Engineer: This site on a DUF2147 domain-containing protein from Devosia mixes oily side chains with acidic and basic ones, spread over helices and loops. How does a 63-residue minibinder cover the former while accommodating the latter?

The target is: MRRLQKTQIQLGWCSLWRWYLRIVFFALLTGSALADSNFFAPKVVGTWFTKSQSQVTIEPCEQGYCGVLTNVVIPQFLIDKYGDNVAAMEGNYIDALNKDPALRGRPVLGLQILVLNSDTEQNRLEGTIYNPEDGETYNGFMEMIDDNNIRLSGCILFNLICLGEDWVRVTPSTASR

The starting binder is: MDLTAFELQTYLQALIYIKKNREKVKDISDEDLEELKEFVIEQLKKKGGFDGVIEFIEKIFSQ

Co-folded model of the target and the binder:
Amino acid sequence: MRRLQKTQIQLGWCSLWRWYLRIVFFALLTGSALADSNFFAPKVVGTWFTKSQSQVTIEPCEQGYCGVLTNVVIPQFLIDKYGDNVAAMEGNYIDALNKDPALRGRPVLGLQILVLNSDTEQNRLEGTIYNPEDGETYNGFMEMIDDNNIRLSGCILFNLICLGEDWVRVTPSTASR
Amino acid sequence: MDLTAFELQTYLQALIYIKKNREKVKDISDEDLEELKEFVIEQLKKKGGFDGVIEFIEKIFSQ
Repeated sequence: MRRLQKTQIQLGWCSLWRWYLRIVFFALLTGSALADSNFFAPKVVGTWFTKSQSQVTIEPCEQGYCGVLTNVVIPQFLIDKYGDNVAAMEGNYIDALNKDPALRGRPVLGLQILVLNSDTEQNRLEGTIYNPEDGETYNGFMEMIDDNNIRLSGCILFNLICLGEDWVRVTPSTASR
Repeated sequence: MDLTAFELQTYLQALIYIKKNREKVKDISDEDLEELKEFVIEQLKKKGGFDGVIEFIEKIFSQ
């Protein structure tokens, strides 16, 4: 005879039903709140042109949303000065300005430069930005301007000074840029 | 003349690429390559905090 079964039954009729209703109700509320609170966050997924016309691809990751350099542009002024052979170094950029000498040899193409954490209250995602152009990591945030335009802002001096850069979504109509 | 961070990066990448691929890049004289190296090092010194990067460049050119 299972005494544990009888104890659970005696403890449980009204208390367990009330307890189950709280768990089910809480789970339903938290599920709905999470979906509603992340309204703009899924829209950052995609590929974006930076100001320099490089491309960053943002996908879901363990921390929220992660951005990876998927294209690096060789500026025309460099090609004009050093010839077409320099144009062929696309994808051969190294992280040469990194403060860690062990990381300077790593390729820039495929590098994760952006980690955005979900925010439940705002049209903005906070996170960190690594910039290979200066070797610095910034606290920052991303704001949705519209479905095809975002603003990435990096901050310094304990977040006293923030500078923004607008990114444009890569679509079939903009991919020829 | 002071370069932006973007411009300095791109000149640095060109410097490294040309040196590592010297036999493929013949349009550029040894004198012009040395001038590019000196220019990049000067710009890194002006910005400050890049002594380790300057050492890295000099190591590449010593090979």

Analyst: Every structure and binding change here is computed, not measured. Ser52 and residues numbered above 63 are the target's; the others are the binder's. Each mutant is built on the reference, the best design so far, and compared with it.

Engineer: Do p.Gln9His and p.Tyr17Phe, both in helix 1, weaken or strengthen the predicted grip?

Analyst: They strengthen it, and both carry forward. Gln9 met only Glu133, whereas His9 also reaches Tyr93 and Leu97. Phe17 keeps Met89 and adds Ala88. Broader nonpolar contact may explain the gain.

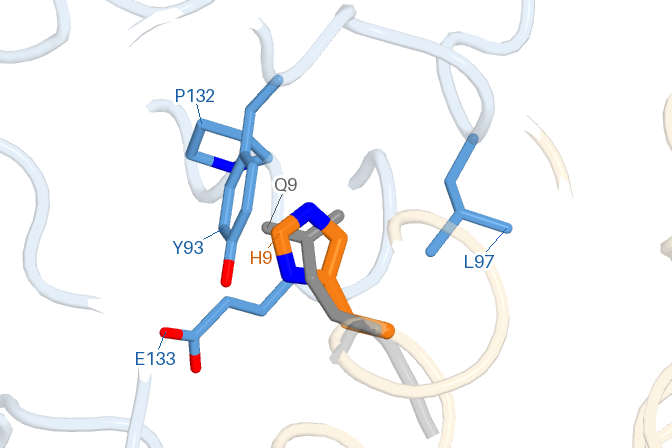
Replacement p.Gln9His near Tyr93, Leu97, Pro132 and Glu133, with the old side chain gray, the new orange and the target's residues blue. In every panel, a dashed line is a polar contact in that particular model; only those that persist from model to model count as bonds in the text.

Engineer: Would p.Thr10Met, p.Ile18Met and p.Ser62Ala hurt binding?

Analyst: No, they are predicted to help, and all join the reference. In helix 1, Met10 adds Tyr93 to threonine's partners Pro75, Phe77 and Leu78. Ile18 grazed Val86, while Met18 lies against Tyr82, Asn85 and Val86. Methionine's flexible reach probably suits both spots. Position 62, in helix 3, stays clear of the target.

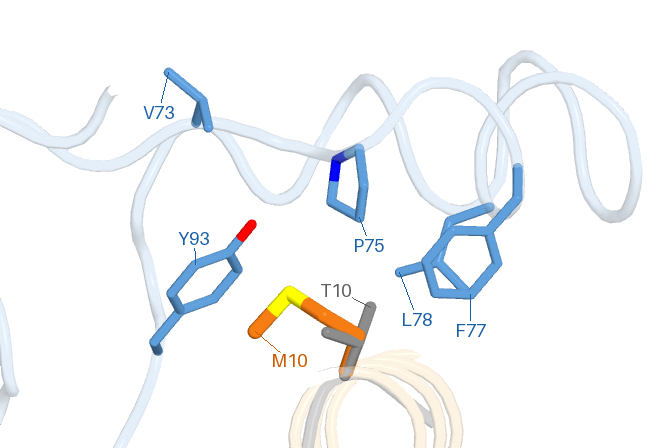
Replacement p.Thr10Met beside Pro75, Phe77, Leu78 and Tyr93.

Engineer: Is the mutant with p.Phe6Thr, p.His9Gln and p.Met18Leu a poorer binder than the reference?

Analyst: Yes, far poorer in the prediction. In helix 1, Thr6 hydrogen-bonds to Glu133 but abandons Ser52 and Pro75. Gln9 bonds to Pro132's backbone, and Leu18 keeps methionine's partners. The new bonds apparently cannot make up for the lost rings.

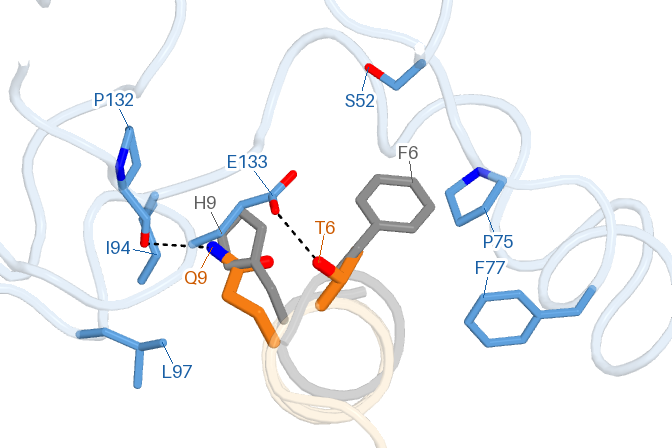
Replacements p.His9Gln and p.Phe6Thr near Ser52, Pro75, Pro132 and Glu133.

Engineer: With p.Gln13Asn, p.Lys47Arg and p.Phe50Tyr, would you expect a stronger or weaker binder?

Analyst: Stronger in the model, so this becomes the reference. Tyr50, in a loop, retains Leu97 and adds a hydrogen bond to Asp134's backbone, a plausible use of its hydroxyl. The shorter Asn13, in helix 1, gives up Met89 but keeps Tyr93 and the bond to Ile94's backbone. Position 47, in helix 2, has no lasting contact either way.

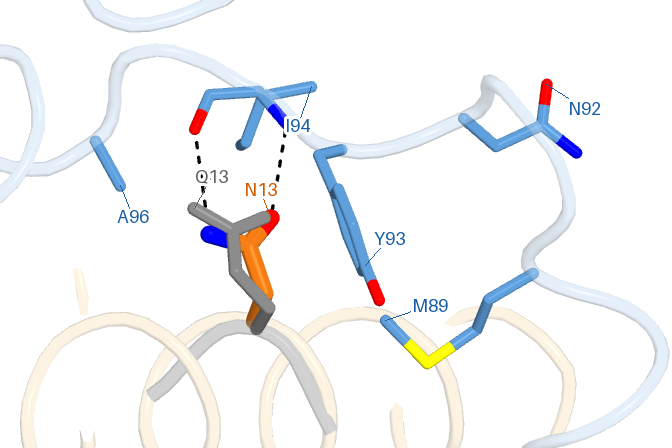
Replacement p.Gln13Asn beside Met89, Tyr93 and Ile94.

Engineer: Would p.Ala14Asn, p.Met18Ile and p.Leu36Tyr tighten or loosen the grip?

Analyst: Loosen it greatly, by prediction. Asn14, in helix 1, swaps Leu78 for Met89, and Ile18 loses Tyr82 and Val86. Tyr36, in helix 2, still meets Tyr82. A polar group and a branched side chain may fit this oily patch badly.

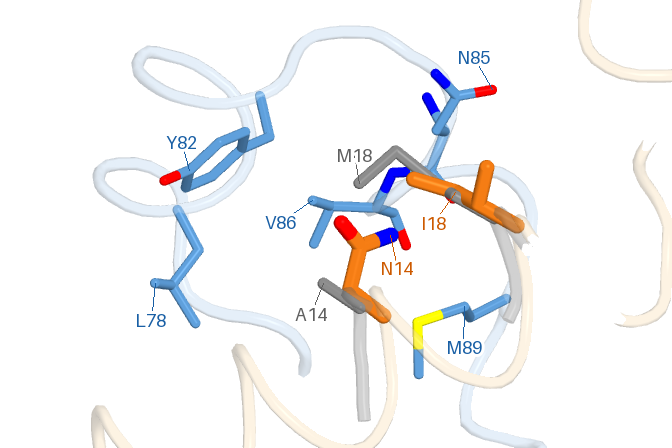
Replacements p.Ala14Asn and p.Met18Ile near Leu78, Tyr82, Val86 and Met89.

Engineer: Do p.Glu7Lys, p.Met18Ala and p.Lys26Arg weaken or strengthen it?

Analyst: They weaken the modelled grip. Ala18 seems too short to reach any of methionine's partners, and loop residue 26 loses its backbone bond to Asn85. Position 7, in helix 1, still touches Phe77.

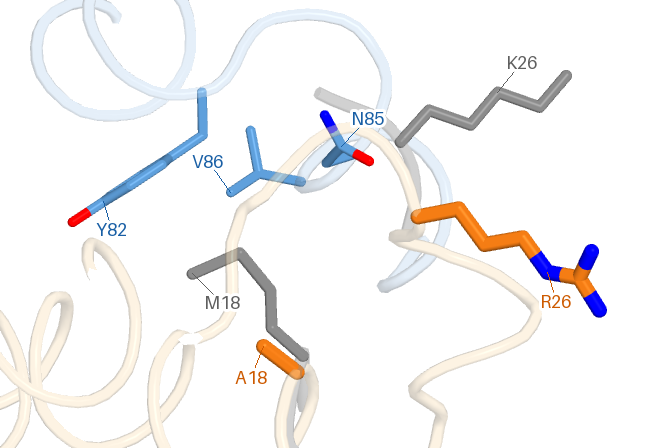
Replacements p.Met18Ala and p.Lys26Arg near Tyr82, Asn85 and Val86.

Engineer: Would p.Met10Leu, p.Asn13Gln and p.Phe17Tyr hurt?

Analyst: Yes, they are predicted to. Leu10 keeps the same partners, Gln13 regains Met89 and Tyr17 adds Asn92. Phe6 slips off Phe77 and His9 off Pro132, but the contacts offer no clear explanation.

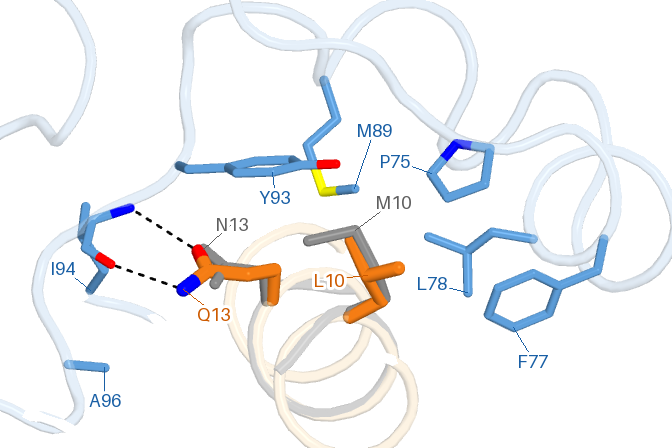
Replacements p.Met10Leu and p.Asn13Gln near Phe77, Met89, Tyr93 and Ile94, with the old binder overlaid on the new pose.

Engineer: Is the p.Glu7Tyr, p.His9Met and p.Asn13His mutant a poorer binder?

Analyst: Yes, a much poorer one as modelled. Tyr7 stays on Phe77, His13 preserves the Ile94 bond, and Met9 loses Pro132. Histidine's flat ring may suit position 9 better, though such modest changes hardly account for the drop.

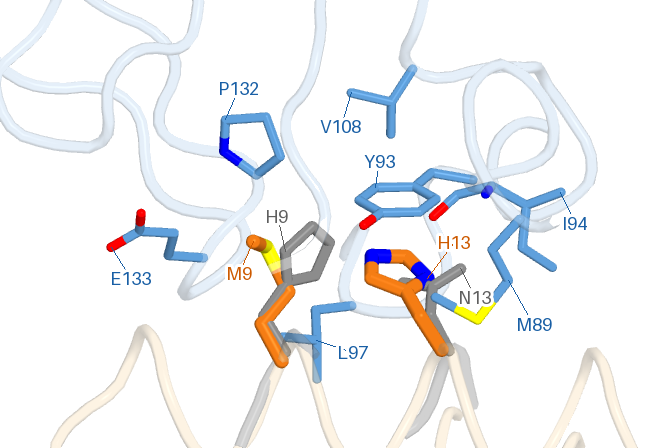
Replacements p.His9Met and p.Asn13His near Tyr93, Ile94, Pro132 and Glu133.

Engineer: Would p.Met18Gln, p.Val25Pro and p.Gly49Ser give a stronger or weaker binder?

Analyst: Far weaker, the model predicts. Gln18 hydrogen-bonds to Asn85 but leaves Tyr82 and Val86, suggesting that length without nonpolar character is insufficient. In the loops, Pro25 loses Asn85, and position 49 still only brushes Lys99.

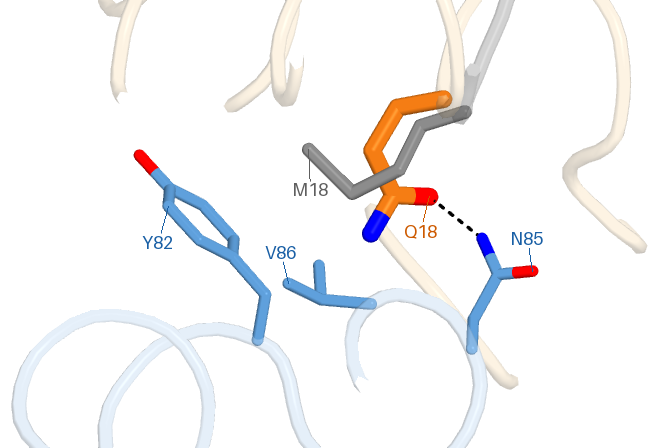
Replacement p.Met18Gln beside Tyr82, Asn85 and Val86.

Engineer: Would p.Glu7Leu, p.Leu36Phe and p.Tyr50Phe tighten or loosen the grip?

Analyst: They are predicted to loosen it sharply. Leu7 and Phe36 keep Phe77 and Tyr82 respectively, but Phe50 loses Asp134 and its backbone bond. That points to the hydroxyl without isolating it, and Phe6 and Met10 also leave Phe77.

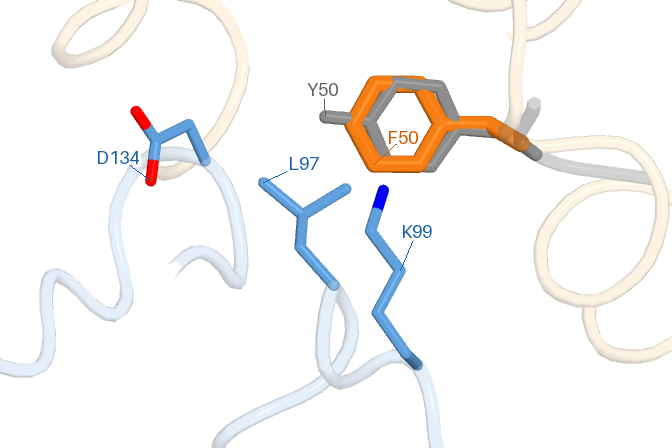
Replacement p.Tyr50Phe near Leu97, Lys99 and Asp134.

Engineer: Do p.Phe6Leu, p.Glu7Lys and p.Phe56Leu weaken or strengthen binding?

Analyst: They weaken it in the prediction. Leu6 loses Ser52, Pro75 and Phe77, keeping only Glu133, while Lys7 stays on Phe77. In helix 3, Phe56 covered Ile94, Ala96 and Arg104, but Leu56 just skims Arg104. Leucine seems too small to replace these rings.

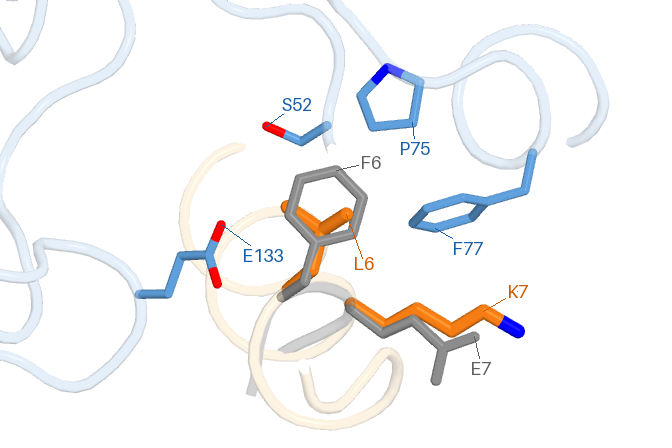
Replacements p.Phe6Leu and p.Glu7Lys near Ser52, Pro75, Phe77 and Glu133.

Engineer: Would p.Asn13Ser, p.Ile16Val and p.Ile28Leu hurt?

Analyst: Yes, the predicted harm is large. Ser13 loses the bond to Ile94's backbone, probably for lack of reach, although His9 picks one up. Val16, in helix 1, still meets Ile94, and loop residue 28 keeps Tyr82 but drops Asn85.

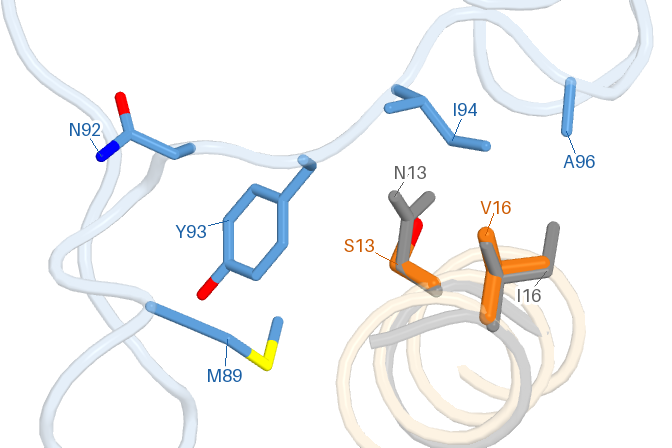
Replacements p.Asn13Ser and p.Ile16Val near Tyr93, Ile94 and Ala96.

Engineer: Is the p.Ala5Glu, p.His9Val and p.Gly52Arg mutant a poorer binder?

Analyst: Yes, far poorer as computed. In helix 1, Ala5 rested against Glu133, whereas Glu5 brings negative charge close to Asp134, which likely repels it. Val9 loses Pro132. Arg52, in helix 3, retains glycine's backbone bond to Arg104.

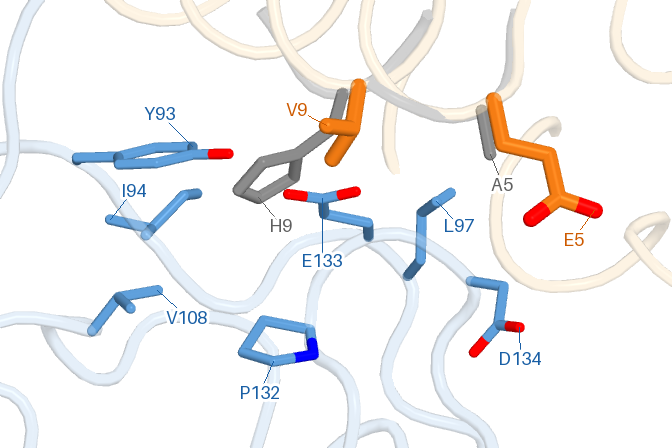
Replacements p.His9Val and p.Ala5Glu near Pro132, Glu133 and Asp134.

Engineer: Would you call a binder with p.Leu44Met, p.Tyr50Asn and p.Val53Phe stronger or weaker?

Analyst: Much weaker, by prediction. Met44, in helix 2, settles against Leu97, and Phe53, in helix 3, adds Arg104. However, Asn50 loses both Leu97 and Asp134, so polarity alone seems no substitute for tyrosine's ring and reach.

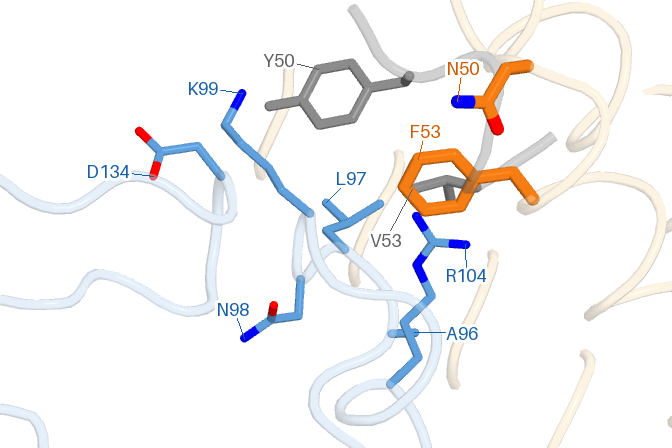
Replacements p.Val53Phe and p.Tyr50Asn near Leu97, Arg104 and Asp134.

Engineer: Would p.Tyr11Trp, p.Leu12Ile and p.Lys26Leu tighten or loosen the grip?

Analyst: Loosen it, the model suggests. In helix 1, Trp11 adds Lys81 to Phe77, Leu78 and Tyr82, but Ile12 loses Ala96. The backbone bond from position 26 to Asn85 also goes. The larger ring may disturb its neighbors' fit.

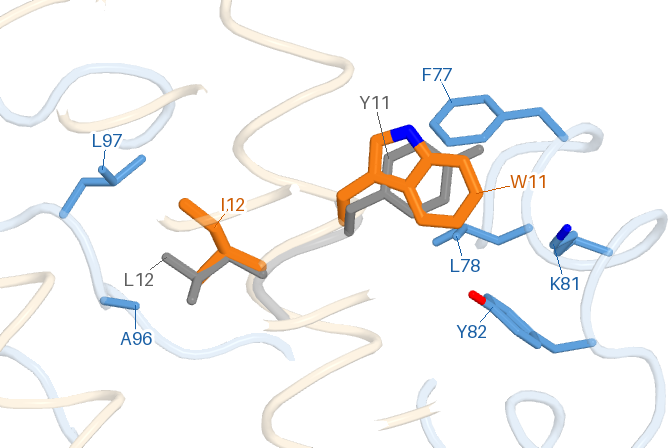
Replacements p.Tyr11Trp and p.Leu12Ile near Phe77, Lys81, Tyr82, Ala96 and Leu97.

Engineer: Do p.Tyr11Leu and p.Phe17Gly weaken or strengthen it?

Analyst: The predicted grip weakens. Leu11 leaves Phe77 and scarcely reaches Leu78 and Tyr82, while Gly17 loses Ala88 and most contact with Met89. Removing the rings probably uncovers oily surface, and glycine may destabilize the helix.

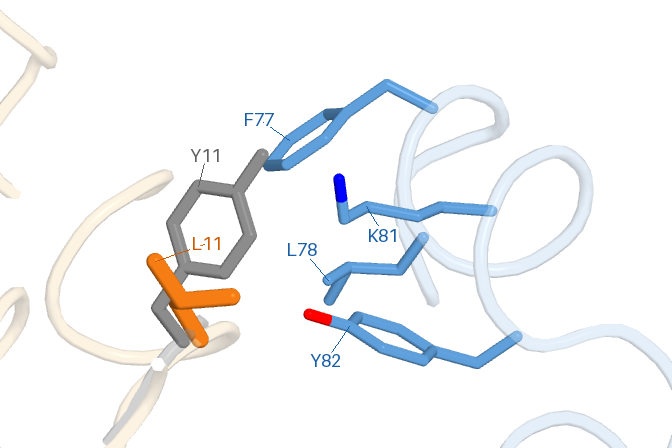
Replacement p.Tyr11Leu beside Phe77, Leu78, Lys81 and Tyr82.

Engineer: Would p.Phe6Asp, p.Ala14Gly and p.Gly52Tyr hurt?

Analyst: Yes, that is the prediction. Asp6 surrenders the ring's contacts with Ser52, Pro75 and Phe77 and sits near the like-charged Glu133. Gly14 only grazes Leu78. Tyr52 bonds to Leu97's backbone and spreads across Asn98, Lys99 and Arg104, but any benefit appears outweighed.

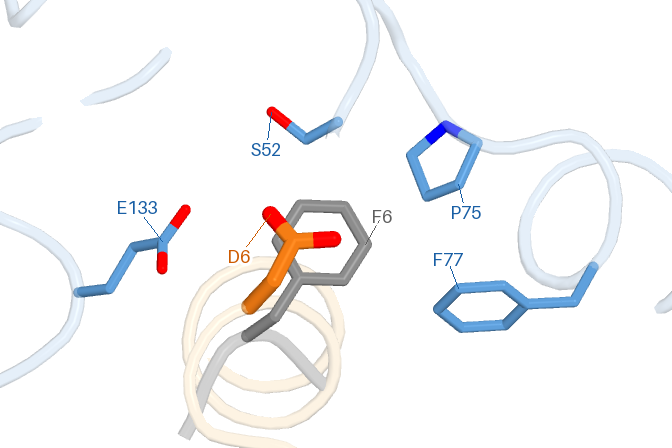
Replacement p.Phe6Asp near Ser52, Pro75, Phe77 and Glu133.

Engineer: Is the p.Ala5Pro, p.Lys26Leu and p.Ile28Gln mutant a poorer binder?

Analyst: No, it is predicted to be about equivalent, so the reference stays. Pro5 keeps Glu133, and Gln28 keeps Tyr82 while dropping Asn85. Leu26 retains the Asn85 bond this time, consistent with a backbone interaction that needs no lysine.

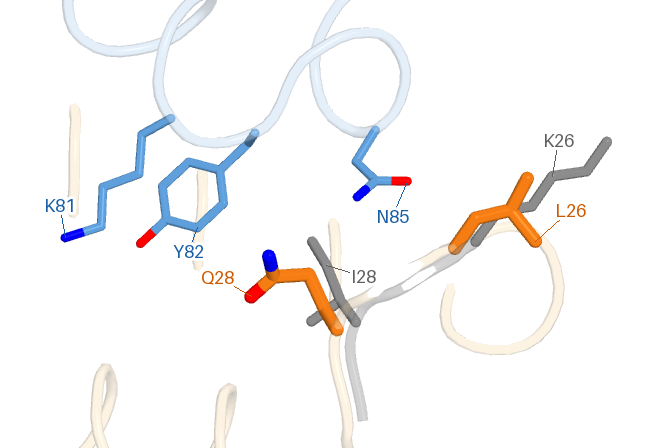
Replacements p.Ile28Gln and p.Lys26Leu near Lys81, Tyr82 and Asn85.

Engineer: Would p.His9Gln, p.Asn13Gln and p.Phe56Ala make a stronger or weaker binder?

Analyst: Weaker, as modelled. Gln9 bonds to Pro132's backbone and Gln13 keeps the Ile94 bond, but Ala56 loses Ile94, Ala96 and Arg104. That missing ring is a plausible cause.

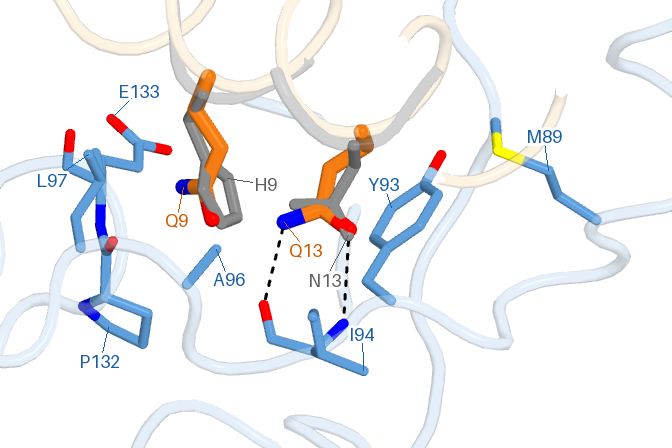
Replacements p.His9Gln and p.Asn13Gln near Tyr93, Ile94, Pro132 and Glu133.

Engineer: Which design comes out best overall?

Analyst: The fourth mutant, carrying p.Gln9His, p.Thr10Met, p.Gln13Asn, p.Tyr17Phe, p.Ile18Met, p.Lys47Arg, p.Phe50Tyr and p.Ser62Ala. It is predicted to bind far better than the start, with a confidently modelled interface.

Its sequence is: MDLTAFELHMYLNALIFMKKNREKVKDISDEDLEELKEFVIEQLKKRGGYDGVIEFIEKIFAQ

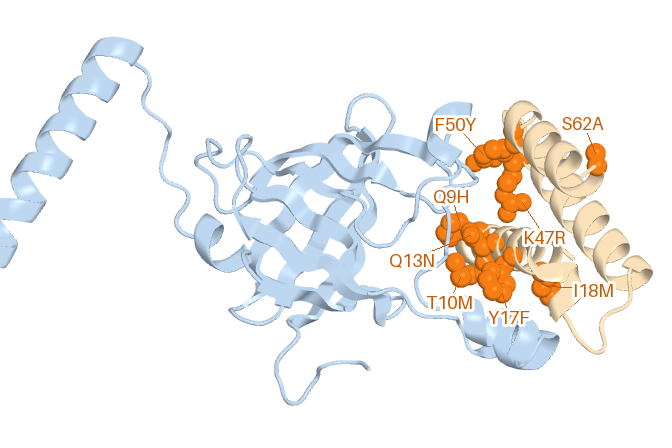
The whole final complex, with the target pale blue, the binder pale orange and side chains that differ from the start as orange spheres.

Engineer: What does this target want from a binder?

Analyst: Replacements always come in groups, so individual credit is inferred. The predictions favor helix 1 carrying most of the interface: aromatic rings at 6, 11 and 17, flexible methionines at 10 and 18, a small Ala14 against Leu78, and His9 between Leu97 and Glu133. Asn13 supplies a hydrogen bond to Ile94's backbone. Beyond that helix, they favor Tyr50 bridging Leu97 and Asp134, and Phe56 covering Ile94, Ala96 and Arg104.

They disfavor acids at 5 or 6 near Glu133 and Asp134, shrinking the aromatic side chains, and short, branched or polar residues at 18. Extra hydrogen bonds are not predicted to pay when nonpolar contact is lost along the way.